The starting design is a helical minibinder of 92 residues that lays its first two helices against a largely loop-built surface of a bacterial metal-binding protein.

Target sequence: MPDTSSAAGPQMTVYRSTSCGCCTQWGAHIASAGFRIDDHVTEDMNDVKQEHGVSSQQASCHTADVEGFVIEGHVPASAIQRLLRERPNIRGLAVPGMPMSSPGMEVPGVEAEPFEVLAINHDGTTSVFARY

Starting binder sequence: DQYMENFMRDARRMERAMDRLMEEGNVKALVELFPKHSEALFEMLRRMYKYYLGQGEGSPDFKRFKRVEREFMRRLRKLYRRMVRFVKRALQ

This is the structural model for those sequences.
């Protein structure tokens, strides 16, 4: 009998508004990579972002937390997996806005445009964590 | 202001992507994806409204935001009208 005790992937708490359809698409991408999604619908997203240290410059449609790291926006699962492996001393990751080629925003027939995943440092500055 | 610039860039990209779907005749993707992308932009716009309102209705940033909001709504109405015509034609 194969081991049926699923090694559940890291749990991720996702904060979003009720009307955020792109969050659902991103959530599916994250879940397919093995993350367990704890979905929190709220009308106070600006408060959530403030509490998680997300500036307006970094802001996207949703904010998530995984193992104490902030995940802002449509961050690819591979970047999050690298974050959890390396555990740098940072606040978290951000993909500001909603770049068209980021997970959950794809449109068939449209050329993918590169985008950056930013590391959010504890002092609020950013640096490039990964490029896609 | 990066917050407004990010929004304007994303809105223009969404507009171009939907136009591309219409040019290619991809009715199925257009009908599926336009609501999702437009809802995402509306959500960002609502949060931007609260953010800039917190600076005061008379502030330069709030006034600039209102101009961005008006331009977005104007472009979205035009895009929506193009989409309706396109879908009607495709269903003939």
């Amino acid at each position: 009998m194969p081991d049926t005790s699923s090694a559940a992937g890291p749990q991720m708490t996702v904060y979003r508004s009720t009307s955020c359809g792109c969050c659902t698409q991103w959530g599916a991408h994250i879940a397919s990579a093995g993350f367990r999604i704890d979905d929190h619908v709220t009308e106070d997203m600006n408060d959530v972002k403030q509490e998680h240290g997300v500036s307006s410059q970094q802001a996207s449609c949703h904010t998530a937390d995984v193992e104490g790291f902030v995940i802002e926006g449509h961050v690819p699962a591979s970047a999050i997996q690298r974050l959890l492996r390396e555990r740098p001393n940072i606040r978290g990751l951000a993909v500001p806005g909603m770049p068209m080629s980021s997970p959950g925003m794809e449109v068939p027939g449209v050329e993918a445009e590169p985008f950056e995943v930013l590391a959010i440092n504890h002092d609020g500055t950013t640096s490039v964590f990964a490029r896609y | 202001d990066q917050y407004m610039e990010n929004f304007m860039r994303d809105a223009r990209r969404m507009e171009r992507a939907m136009d591309r779907l219409m040019e290619e005749g991809n009715v199925k993707a257009l009908v599926e994806l336009f609501p999702k992308h437009s809802e995402a932009l509306f959500e960002m716009l609502r949060r931007m409204y609260k953010y800039y309102l917190g600076q005061g209705e008379g502030s330069p940033d709030f006034k600039r935001f209102k101009r961005v909001e008006r331009e977005f709504m104007r472009r979205l109405r035009k895009l929506y009208r193009r989409m309706v015509r396109f879908v009607k034609r495709a269903l003939q």

Helix 1 runs from target S56 and Q57, past target M98 and M100, to target V110 and E113. Helix 2 returns alongside it, from target P108 to target S17, N46 and C61. All structures and binding effects described here come from prediction, not from laboratory measurement.

Each trial is compared with the reference, the best design so far. Residues belong to the binder unless marked as the target's.

## Trial 1: P60->E

P60, in helix 3, has no consistent contact with the target. The mutation is predicted to be neutral and is not kept. E60 makes no lasting contact either, which probably explains the indifference.

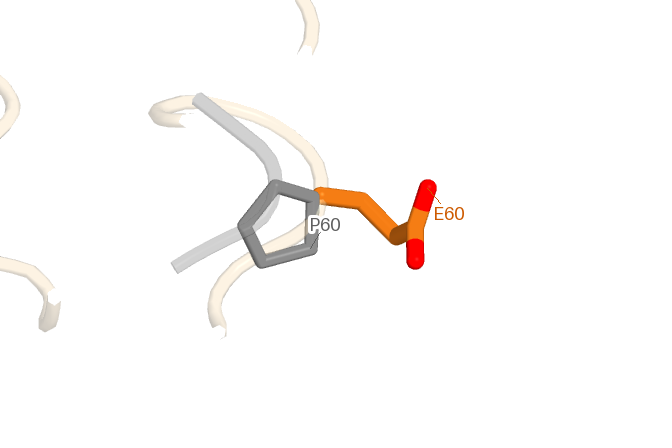
P60->E, with no target residue near enough to draw; close-ups show old side chains in gray, new ones in orange and target residues in blue. These views use one predicted model apiece and draw its polar contacts as dashes; some don't hold up in repeat predictions, and the text doesn't count them.

## Trial 2: D10->S + K50->H

D10 lies against target G97 and M98 and hydrogen-bonds to the latter's backbone, while K50 only grazes target E43 and N46. The pair ranks far lower and is dropped. No reliable binding arrangement emerges. Serine may be too short to replace aspartate's backbone bond, but the two mutations cannot be separated here.

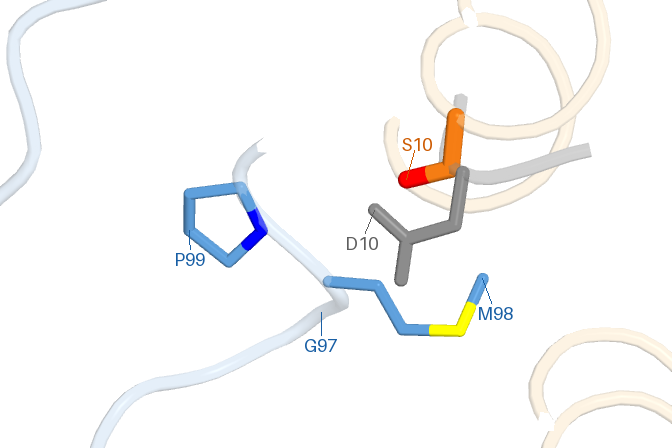
D10->S beside target G97, M98 and P99.

## Trial 3: R13->E

R13, in helix 1, forms a salt bridge with target E113. Reversing its charge is predicted to be strongly deleterious, so the reference stands. The binder cannot be placed with confidence, plausibly because the new glutamate and target E113 repel each other.

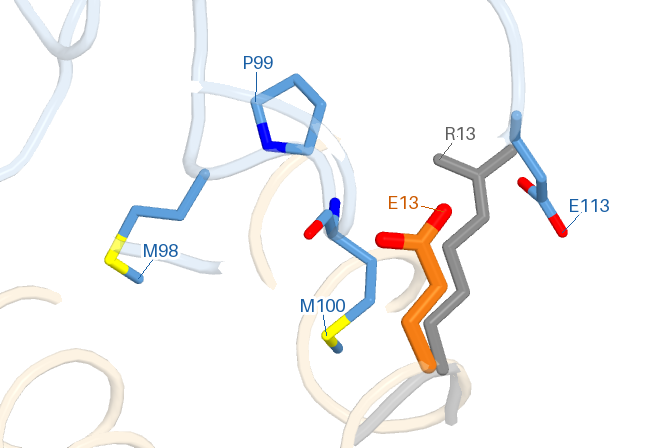
R13->E, overlaid on the earlier design's pose, with target M98, P99, M100 and E113.

## Trial 4: R46->K

R46, in helix 2, just brushes target S19. The lysine variant ranks higher and becomes the reference. K46 has no persistent target contact. Nearby, R47 loses both an unfavorable approach to target K49 and a hydrogen bond to the backbone of target S60, while binder E43 comes close to the like-charged target E43. These mixed changes do not clearly explain the gain.

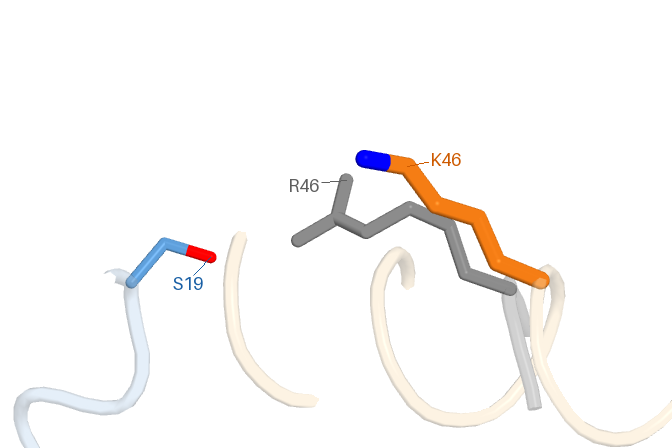
R46->K near target S19.

## Trial 5: A29->F + H37->W

A29 rests on target P108, and H37 on target M100 and M105. Together the mutations are predicted to destabilize the complex greatly, and neither is kept. Both aromatic rings retain the old partners, and W37 adds target V107. Farther along helix 2, however, M44 loses target S60 and R47 loses target M45. The extra bulk at one or both sites may disturb how the helix sits.

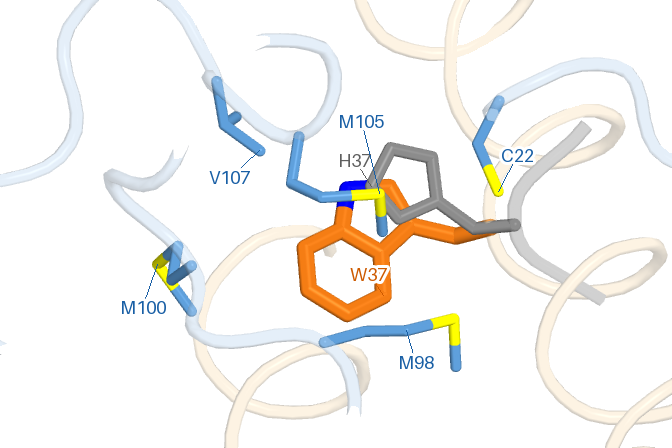
H37->W among target C22, M98, M100, M105 and V107.

## Trial 6: M18->I + L21->F

L21 packs against target V107, which M18 scarcely reaches. This variant ranks lower and is set aside. F21 contacts target V107 and V110, whereas I18 has no regular partner. K36 and H37 gain hydrogen bonds, but A17 loses target M100 and V107, and D10 loses target G97. The larger ring may prop helix 1 away, though the isoleucine could also contribute.

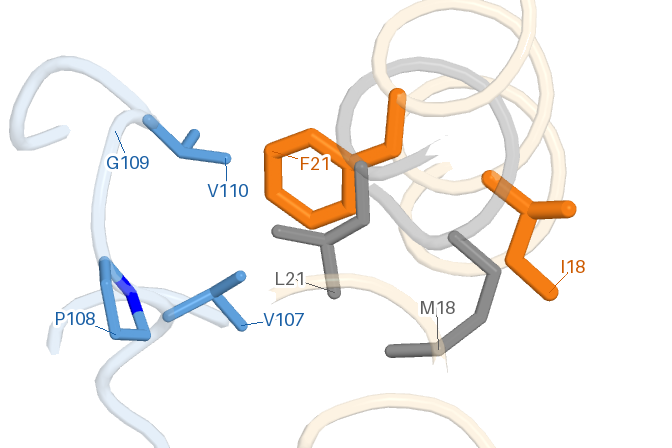
M18->I + L21->F beside target V107, P108, G109 and V110.

## Trial 7: M44->L

M44, in helix 2, sits against target S60. Leucine ranks far lower, so methionine stays. L44 packs against target M98 instead, and R47 again approaches the like-charged target K49. Since both side chains are hydrophobic, shape is the likely issue: unbranched, flexible methionine may fit where branched leucine cannot.

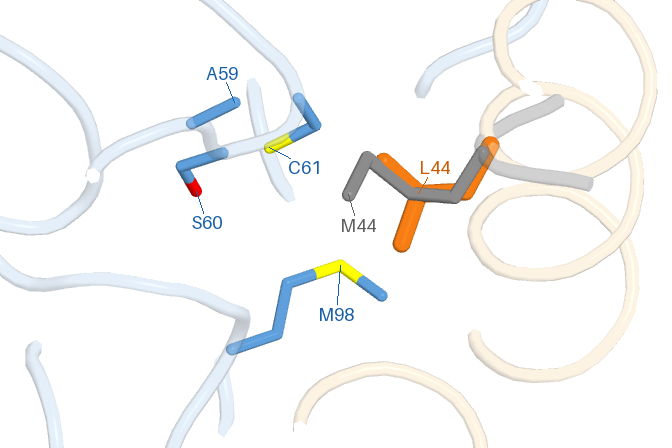
M44->L with target A59, S60, C61 and M98.

## Trial 8: D10->V + L41->Q

Both positions touch target M98, D10 through packing and a bond to the backbone, L41 through packing alone. The combination is predicted to be highly deleterious and is discarded. V10 keeps only target G97, and Q41 hardly meets target M98. The binder shifts, and A17 loses target M100 and V107. Valine's side chain cannot hydrogen-bond and glutamine is polar, so either could loosen the hold on this loop.

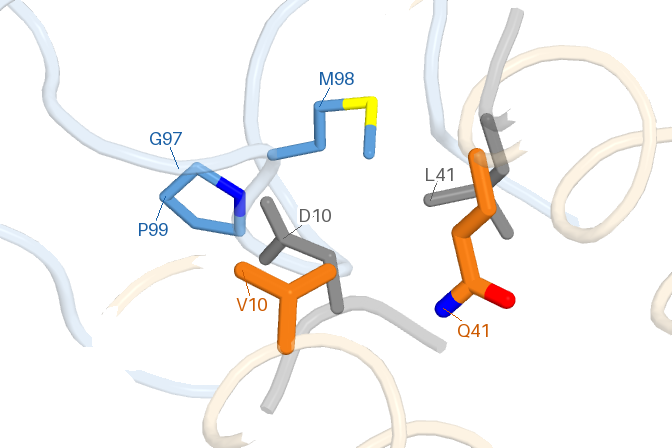
D10->V + L41->Q near target G97, M98 and P99.

## Trial 9: R13->A

This mutation replaces the arginine that pairs with target E113. It is predicted to be beneficial and joins K46 in the reference. A13 packs against target M100, and R16 takes over the salt bridge. R9 and R20 gain hydrogen bonds to the backbones of target P96 and G109, respectively. A small side chain may let helix 1 settle closer. In hindsight, trial 3 probably suffered more from adding a negative charge than from losing a positive one.

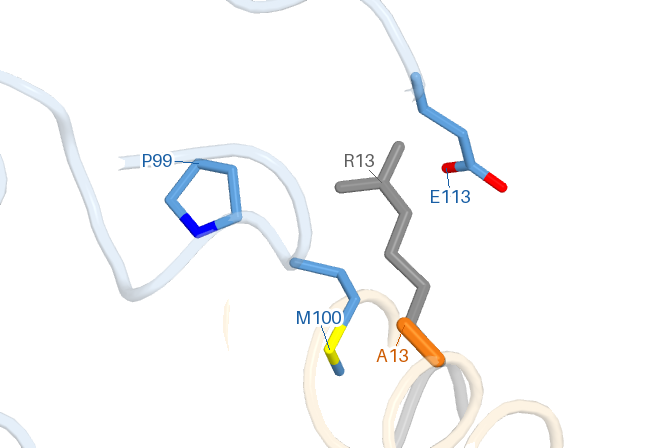
R13->A with target P99, M100 and E113.

## Trial 10: R47->D

R47 packs against target M45, N46 and C61. It hydrogen-bonds to target S17 and the backbones of target S60 and C61, and its own backbone bonds to target N46. It also lies near the positive target K49. Aspartate ranks far lower and is rejected. The prediction yields no dependable docking. Although a negative charge might seem to suit target K49, aspartate is short and cannot donate side-chain hydrogen bonds to backbone carbonyls, which may matter more.

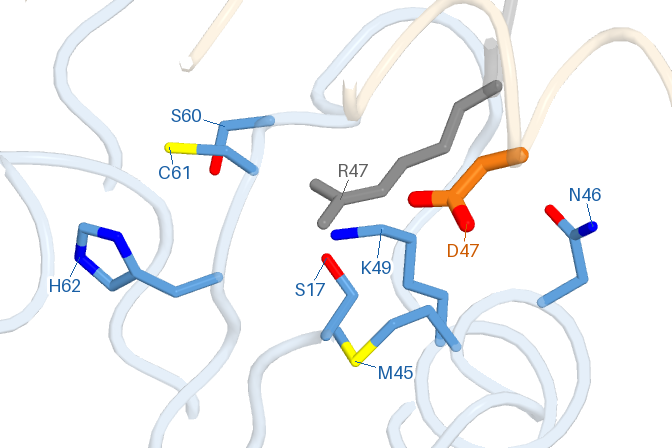
R47->D among target S17, M45, N46, K49, S60 and C61.

## Trial 11: E39->N

E39 makes only glancing contact with target S19. The variant ranks about level with the reference, which is retained. N39 is equally peripheral, suggesting that this position contributes little. Binder E43 and R47 each lose a hydrogen bond, perhaps offset by R47 moving away from target K49.

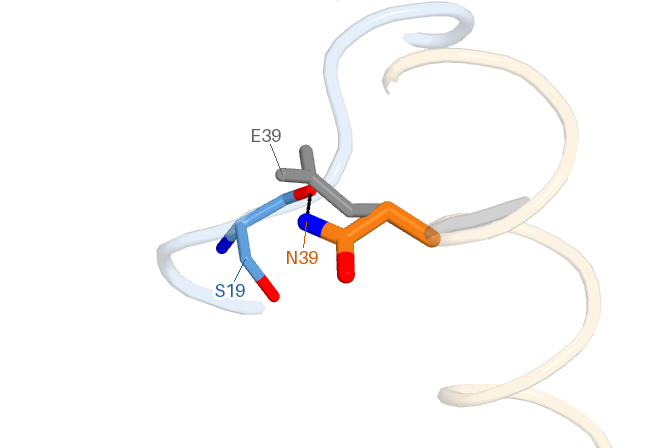
E39->N near target S19.

## Trial 12: L41->M + R47->Q

L41 leans on target M98, and R47 holds its network around target M45, N46 and C61, close to target K49. The pair is predicted to stabilize the complex, and both mutations are carried forward. M41 makes only slight contact with target M98. Q47 keeps the packing on target M45 and the bonds to target N46 and C61, without the charge conflict. K46 gains a salt bridge to target E43, and K50 bonds to that residue's backbone. Glutamine, neutral yet able to donate hydrogen bonds, offers a plausible explanation, but neither mutation is tested alone.

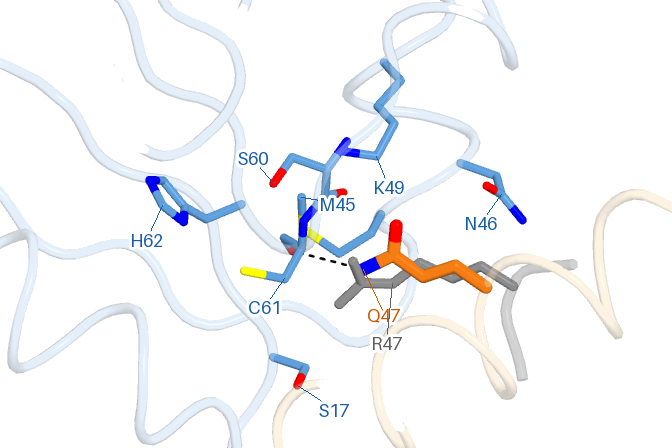
R47->Q among target S17, M45, N46, K49, S60 and C61.

## Trial 13: K50->R

K50 now hydrogen-bonds to the backbone of target E43. Arginine is predicted to be neutral, and lysine remains. R50 makes the same bond, as might be expected of another long, positive donor.

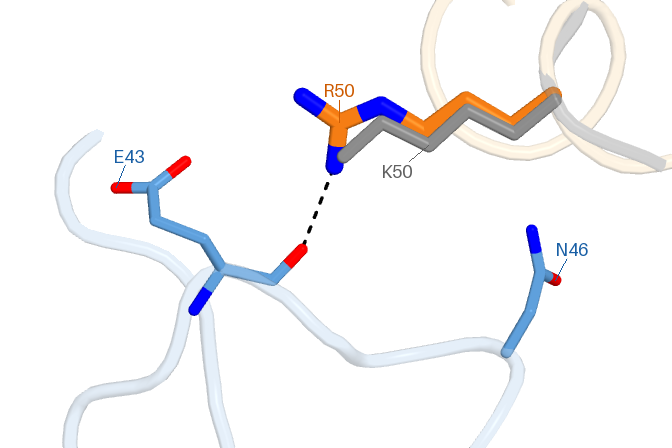
K50->R beside target E43 and N46.

## Trial 14: K50->Y

The same lysine, bonded to the backbone of target E43, becomes aromatic. The ranking hardly moves, and the reference is unchanged. Y50 gives up the bond and merely skims target N46, so that bond appears dispensable.

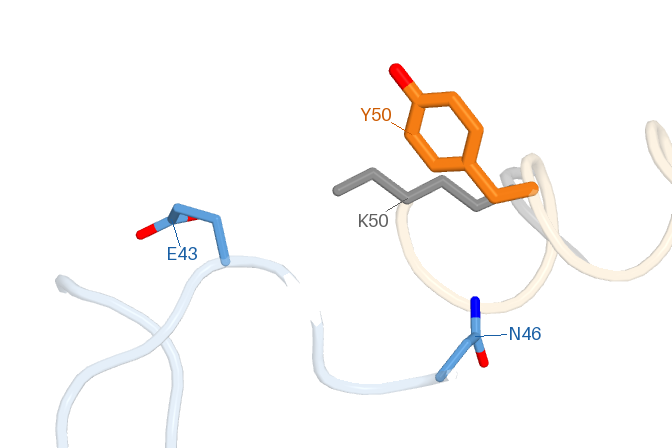
K50->Y beside target E43 and N46.

## Trial 15: M14->N

M14, in helix 1, lightly touches target M100. Asparagine ranks about the same and is not adopted. N14 is just as marginal. A13 and A17 lose their packing, while R20 gains a salt bridge to target E111 and K36 a hydrogen bond to target Q25. These changes may roughly cancel.

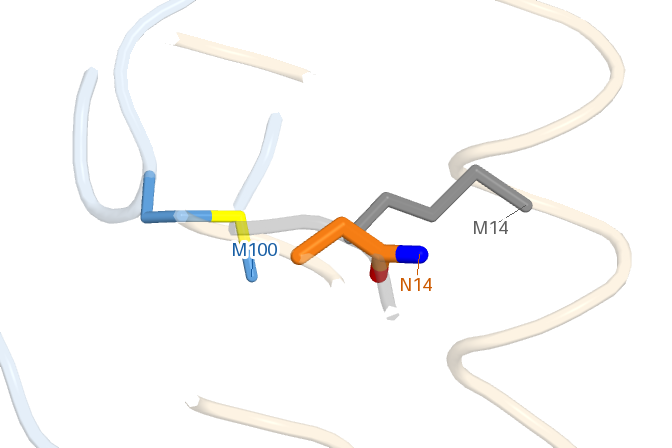
M14->N near target M100.

## Trial 16: K46->E

K46 forms a salt bridge with target E43. The charge reversal is predicted to be neutral, leaving K46 in place. E46 has no sustained contact and can presumably turn toward solvent. The salt bridge therefore seems to add little.

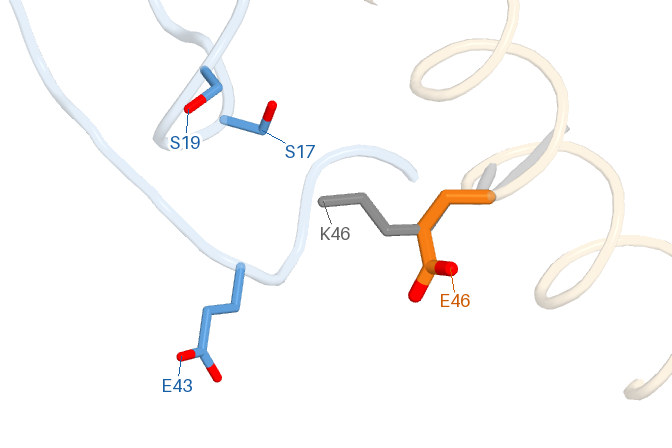
K46->E with target S17, S19 and E43.

## What the target favors

The best design comes from trial 12 and carries R13->A + L41->M + R46->K + R47->Q. It ranks far higher than the start, and its interface is predicted with confidence.

Final binder sequence: DQYMENFMRDARAMERAMDRLMEEGNVKALVELFPKHSEAMFEMLKQMYKYYLGQGEGSPDFKRFKRVEREFMRRLRKLYRRMVRFVKRALQ

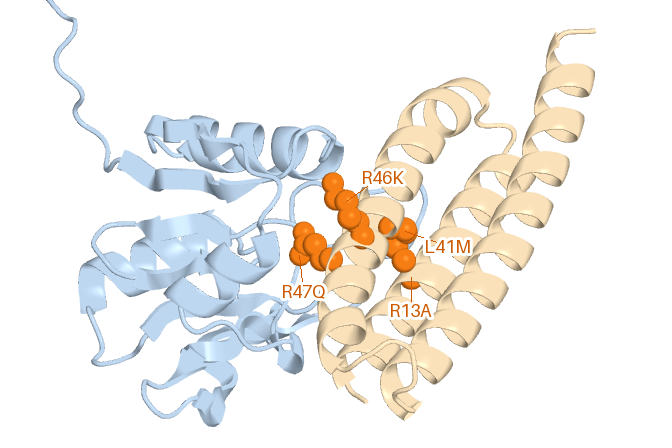
The final complex, with the target in pale blue, the binder in pale orange and the side chains that differ from the start as orange spheres.

Along helix 1, the predictions favor compact side chains over target M100 and V107, as A13 and A17 provide, with flanking arginines at 9, 16 and 20 reaching the loop backbone and target E113. Glutamate at 13 should be avoided. D10, bonded to the backbone of target M98, looks worth keeping, although both of its replacements come with a second mutation. Q2, Y3 and N6 hold the end near target S56 and Q57 but are untested.

Along helix 2, the predictions favor methionine over leucine at 44, against target S60, C61 and M98. Position 47 appears to need a fairly long hydrogen-bond donor for the backbone of target C61: glutamine, alongside M41, ranks best, and aspartate ranks far lower than arginine. Lysine ranks above arginine at 46, though its charge seems unimportant.

Positions 14, 39, 50 and 60 tolerate the single mutations tried. The paired mutations that put larger aromatic rings at 21, or at 29 and 37, rank lower despite new contacts, so the predictions favor a close fit over added bulk around target M100 to V110.